Student: A phenylalanine stands out on one helix of this site, near a loop bearing a proline and a leucine. The target is NikD, the ATP-binding protein of a nickel import system, from Thermodesulfobacteriota.

Target sequence: MLEIHNLSISFQRNRASFDRETLSVVSDISLSVQPGEIVALIGASGAGKSLVAHALLGLLPANATMSGEFIFKGKRLSPAGIQELRGREIALIPQSVTHLNPLTRVGKQVYRSARLSGRCADTAHTSCDRTFARYQLADTVKSMYPFQISRGMARRVLTATATAGNANLIIADEPTTGLDPEVSEQSLAHLKELATQGKGVVLITHDLENGVQIADTLVVLYEGMTVEITPARALEENDLIMHPYTRSLWQALPRNGFMSLPPTPSSSTLNRNGCLFAERCPQARPGCRQSAPSLRRVNHKLVRCNHVAG

Starting minibinder, 67 residues: STFREKLREFFSELRQMLENGDEVDSEMLQSIYDTLQHILDYGAEDDDEEYDEDEIRDFMRFLEQYL

Backbone model:
Amino acid sequence: MLEIHNLSISFQRNRASFDRETLSVVSDISLSVQPGEIVALIGASGAGKSLVAHALLGLLPANATMSGEFIFKGKRLSPAGIQELRGREIALIPQSVTHLNPLTRVGKQVYRSARLSGRCADTAHTSCDRTFARYQLADTVKSMYPFQISRGMARRVLTATATAGNANLIIADEPTTGLDPEVSEQSLAHLKELATQGKGVVLITHDLENGVQIADTLVVLYEGMTVEITPARALEENDLIMHPYTRSLWQALPRNGFMSLPPTPSSSTLNRNGCLFAERCPQARPGCRQSAPSLRRVNHKLVRCNHVAG
Amino acid sequence: STFREKLREFFSELRQMLENGDEVDSEMLQSIYDTLQHILDYGAEDDDEEYDEDEIRDFMRFLEQYL
């Protein structure tokens, strides 16, 4: 369904009274999503996850430069081609409820999304009704503004907005952040249901536990780069072959002893000639700082480390 | 009906809720304020939609009491 090959994103920014500089934020990200598959894109805050989501939707700002390939249903897409898919083939469940138009009643927004996806008026109206019922939103909620509903209800309206149309690929950007556990479980269950219906789902999250819970495949990012692509079950089975960063995230979970990594150096300039994780890696070797590892196949996963073998 | 009338209805409903002492999510209030400011700066989403800038500014001043 979706393939991303070697995605890189950089920005031009002005320093006060000094030269312009190019800031590289995302380097060499690859992922793929099949129909009915949930792929979790895992990374810490600032790892470039939201930029990947924006690239997939044609929403990068004007000062951004993007490279790499996007292939959707076997067709290579231009940036304009990606933008044409937004709201039709690809829909976003955004992180913040402020993505709802705050001046508009929520039922109208869900209906409009169905219309923009290509549904005729009667079908869009029926889809809006069905989608409200599916997410346990009473009919009276349709006439409410975002300020009149709870945050949990607003999350369900965002999900309804993304799913009232005909999208085959759903991108969920941090769908559980800031929610209590019960609402978070509902959000994750809704994503599983979409995959069961044959949709592709990209779950963007910093929460590895949620990713392992519902995803088929994990794509782990470190400092804007893919370091591992692995079946989610491999973590639950304590696979000996893991990227050191992925293992550290897994071990940091409360159920695994809550062990933390050393902090990233505050003034660090990333060494792009070597492994980006080398300064924090407990198994770093001199060669890790001298040669950048490629994403290589080891058993049934891809790992960006030259030393992980078993 | 018209965008101007829809804005007035919106302002009336939010004003009533705030004046009654009902709690409104502060992030949502800031989103409303920022959206109104964007309309003043760049116009409404649809170019042929009419609105009264003074009514928007007056309501934004009212909202500042709650931000």

How do they meet?

Tutor: Two binder helices cover that phenylalanine, F147, and the target's loop residues P102 and L103. Around them, acidic binder side chains pair with the target's R105, R112 and R151. All structures here are computed, so every effect on binding is a prediction.

Student: What happens to binding in the first trial, L14W/T35I?

Tutor: It likely drops sharply. The binder's L14, on helix 1, rests against the target's F147, and T35, on helix 2, against P102 and L103. The variant has no reliable placement, so there are no new contacts to read. Crowding is plausible, but either change could be responsible.

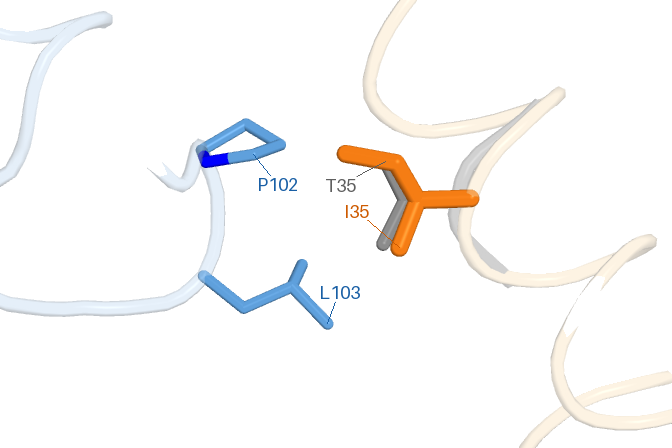
T35I laid onto the earlier design's pose near P102 and L103, with the old side chain gray, the new one orange and target residues blue. Throughout, dashed lines are the polar contacts of just the one model drawn; the discussion ignores those that don't recur across predictions.

Student: Is complex formation favoured or disfavoured by I32Y?

Tutor: Strongly disfavoured, in the prediction. The binder's I32, on helix 2, sits against the target's P102 and F147. With tyrosine, no convincing complex emerges, which suggests too little room for a large ring. The starting design remains the current lead.

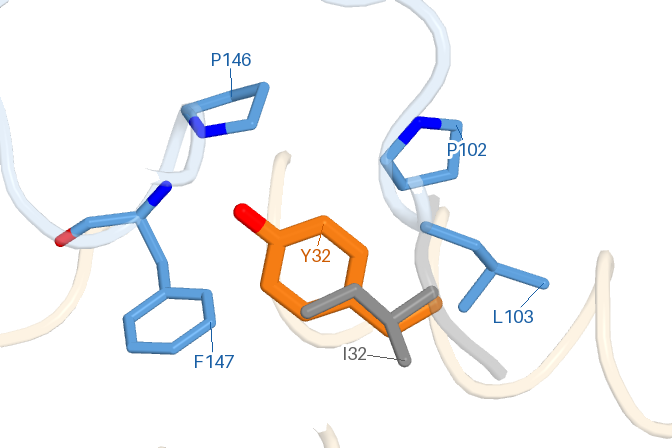
I32Y with the target's P102, L103, P146 and F147.

Student: Would M17I be preferred over the current lead?

Tutor: No, neither is expected to bind better. Both side chains lean on the target's F147 from helix 1, so either hydrophobic shape seems adequate. M17 stays.

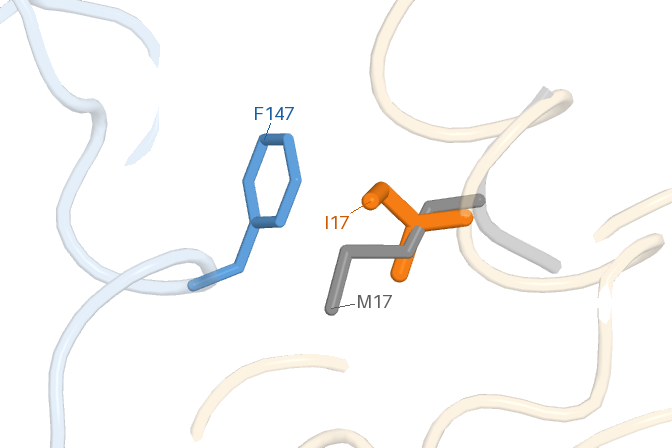
M17I beside the target's F147.

Student: Does the binder bind better with D25E/T35Y?

Tutor: Yes, it is predicted to. In the binder's loop, E25 keeps the aspartate's salt bridge to the target's R151 and also lies against that arginine. Y35 retains the threonine's contacts with P102 and L103, and adds packing and a hydrogen bond with N101. Longer reach may help at both positions, though the credit cannot be divided. Both changes enter the current lead.

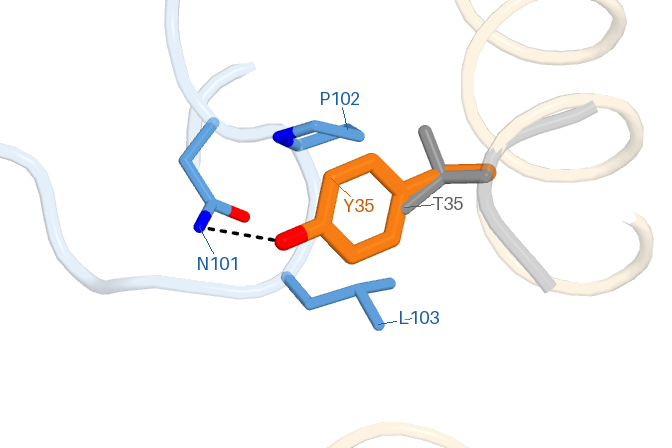
T35Y with the target's N101, P102 and L103.

Student: Following I32S, how does the binder compare with the current lead?

Tutor: Its modelled binding is better, although serine only grazes the target's P102 and F147, where isoleucine packs. Elsewhere, the binder's K6 leaves the like-charged K108, meets L103 and hydrogen-bonds to T104, while M17 reaches Q148. A small side chain may let the helices settle more comfortably, which would also fit the tyrosine result. S32 is carried forward.

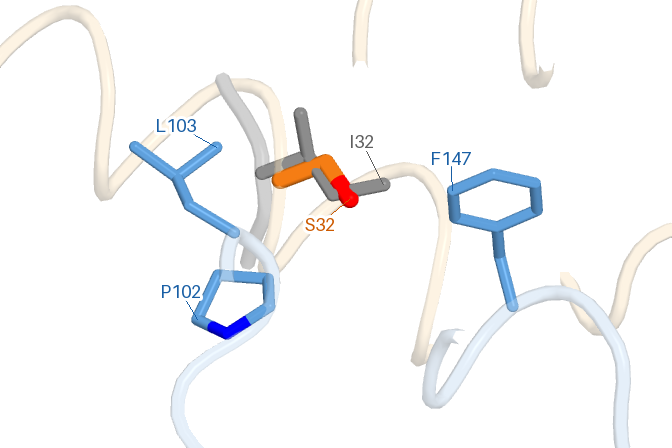
I32S with the target's P102, L103 and F147.

Student: What happens to binding with E13Q?

Tutor: It likely stays put. On helix 1, glutamine gives up the salt bridge to the target's R105 but keeps the Y145 contact and the hydrogen bond to Q148. It also touches F147, and the binder's F3 meets L103. Either the bridge matters little or these gains offset it. E13 stays.

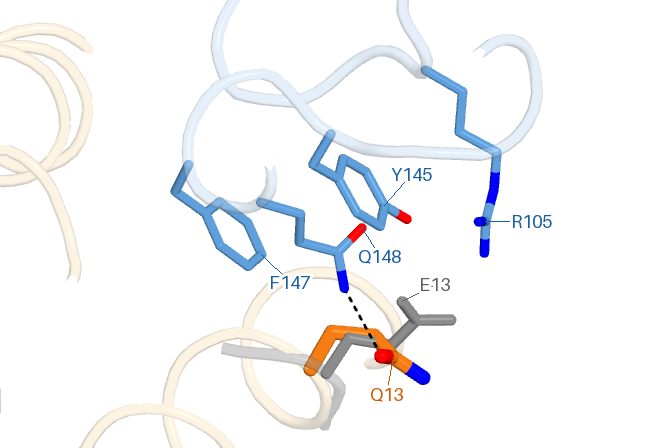
E13Q with the target's R105, Y145, F147 and Q148.

Student: Does E9S/S31T favour complex formation?

Tutor: No, it is predicted to disfavour it. On helix 1, S9 replaces a salt bridge to the target's R105 with a hydrogen bond. On helix 2, T31 keeps the T98 contact and adds P102. Losing the charge pair may outweigh the extra packing, but neither change is tested alone, and neither is kept.

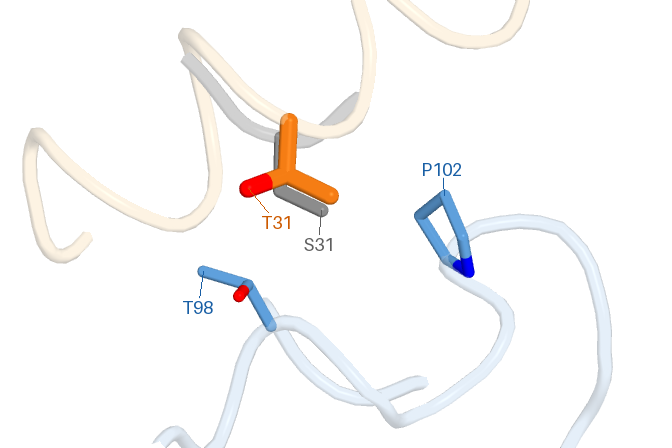
S31T with the target's T98 and P102.

Student: Would E9D/L14V be preferred for engaging the target?

Tutor: No, the current lead is expected to bind far better. D9 is still acidic, but loses the bridge to the target's R105 and merely brushes Y145. V14 still touches F147. The binder's K6 also leaves L103 and T104 and returns toward K108. Both new side chains are shorter, so insufficient reach is a reasonable guess.

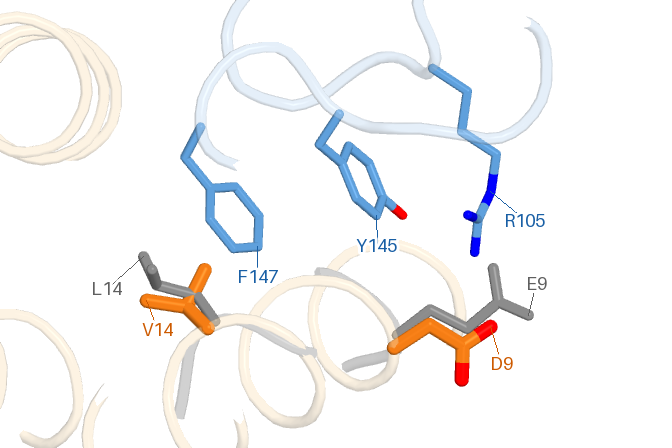
E9D/L14V with the target's R105, Y145 and F147.

Student: Does the binder bind better with F10A/M28W?

Tutor: Yes, by the prediction. On helix 1, A10 gives up the phenylalanine's contacts with the target's P102 and F147, keeps L103 and Y145, and gains a backbone hydrogen bond to Y145. On helix 2, M28 touches V97, P146 and F147 at this stage. W28 adds T98, L100 and P102, and hydrogen-bonds to the backbone of P146.

Student: Do the two changes cooperate?

Tutor: Possibly: removing one ring may make room for another, though no variant separates them. The binder's E13 now touches F147 and S32 sits against P102. The improvement comes despite E13 losing its R105 bridge and K6 trading L103 and T104 for a place near K108. Both changes join the current lead.

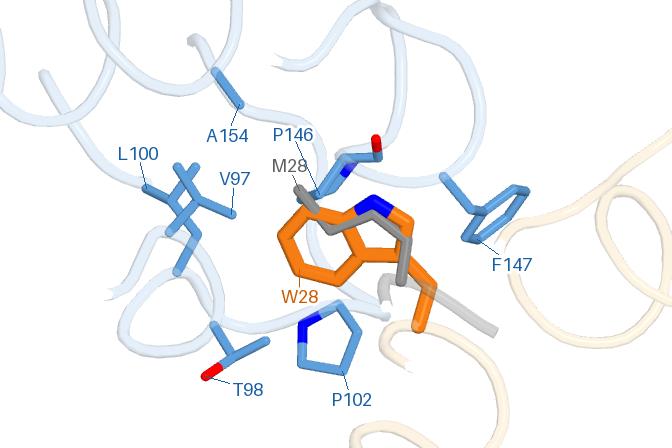
M28W with the target's V97, T98, L100, P102, P146, F147 and A154.

Student: How does L14Y/E27S compare with the current lead?

Tutor: Its computed binding is worse. Y14 adds the target's L103 to its F147 contact, but S27, on helix 2, loses a salt bridge to R151 and scarcely reaches that residue or T98. The binder's E13 regains R105 while leaving F147, and S32 loses L103. The missing charge, the bulkier ring or both could be the cause, and neither change is retained.

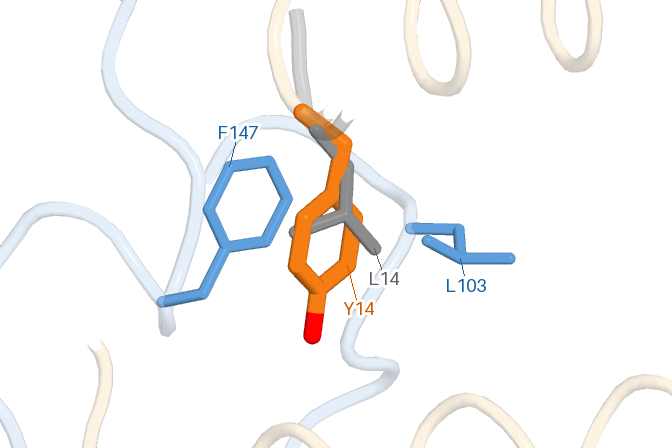
L14Y with the target's L103 and F147.

Student: What happens to binding in the E25W variant?

Tutor: It likely holds steady. Tryptophan exchanges the salt bridge to the target's R151 for packing against R151 and V97. The binder's E27 also loses its R151 bridge, M17 leaves Q148 and S32 leaves P102. The new packing may compensate, or this loop position may simply be tolerant. E25 stays.

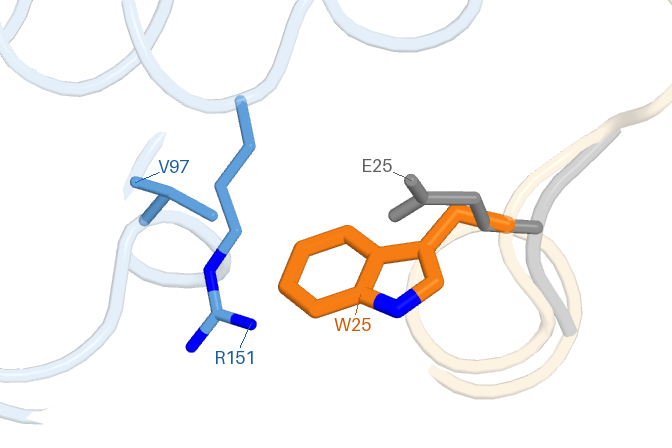
E25W with the target's V97 and R151.

Student: Is complex formation favoured or disfavoured by L14W/Y35K?

Tutor: Heavily disfavoured, according to the prediction. W14 still meets the target's F147. K35 lies against N101 and P102, without the tyrosine's hydrogen bond to N101 or its L103 contact. The binder's E13, M17 and S32 lose contact with F147, Q148 and P102, respectively. Both variants containing W14 fare badly, which casts suspicion on its bulk, but both also alter position 35. The current lead stands.

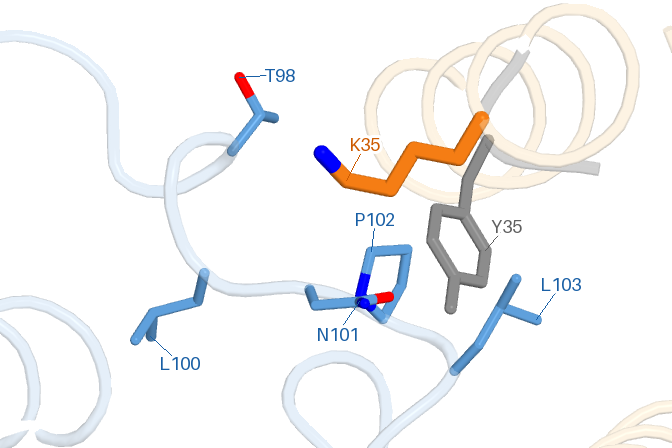
Y35K with the target's T98, L100, N101, P102 and L103.

Student: Would E9P/S32L be preferred over the current lead?

Tutor: No, its predicted binding is far worse. P9 loses the bridge to the target's R105 and hardly touches Y145, while L32 keeps L103 but loses P102. The binder's F3 and L7 gain L103 and K6 moves away from K108, but W28 loses P102 and Y35 its hydrogen bond to N101. Proline may disturb helix 1, and leucine may restore crowding at position 32; the two effects cannot be separated.

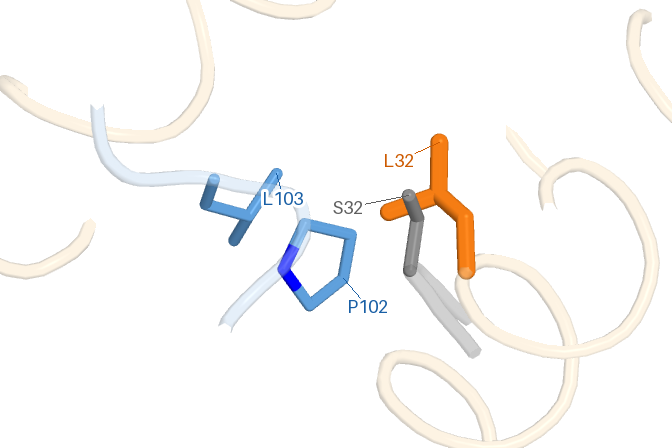
S32L with the target's P102 and L103.

Student: Does the binder bind better with E25K?

Tutor: No, it is expected to bind about the same. The salt bridge to the target's R151 disappears, and lysine makes no lasting target contact. Together with the tryptophan result, this suggests the bridge is dispensable, and hints that Y35 supplied more of the earlier D25E/T35Y gain. E25 stays.

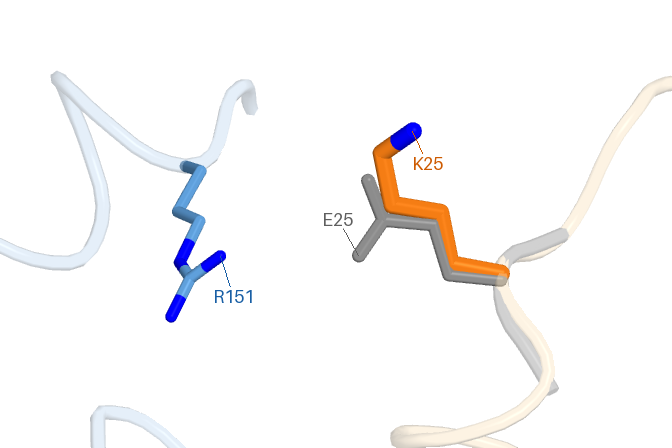
E25K near the target's R151.

Student: Which design is best overall?

Tutor: The one carrying F10A/D25E/M28W/I32S/T35Y. It is predicted to bind far better than the start, with a confidently modelled interface.

Final sequence: STFREKLREAFSELRQMLENGDEVESEWLQSSYDYLQHILDYGAEDDDEEYDEDEIRDFMRFLEQYL

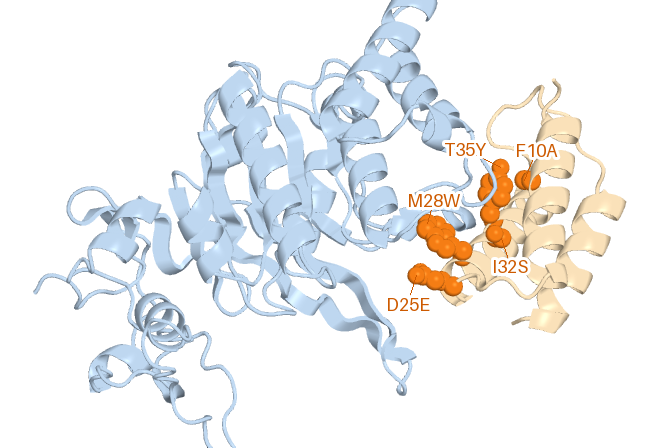
The final complex, with the target pale blue, the binder pale orange and side chains that differ from the start as orange spheres.

Student: So what does this target want from a binder?

Tutor: The predictions favour well-placed bulk over the target's P102, L103 and F147. On the binder, that means tryptophan at 28, paired with alanine at 10, a small serine at 32, and tyrosine at 35 reaching N101. Leucine at 14 and methionine or isoleucine at 17 cover F147.

At the edge, they favour keeping the binder's E9 facing R105 and E27 facing R151. The evidence for those two and for L14 comes only from paired changes. Position 13 accepts glutamine, and position 25 tolerates even charge reversal. Avoid a large ring at 32, and be wary of leucine there, resizing L14, lysine at 35, and shorter side chains or proline at 9.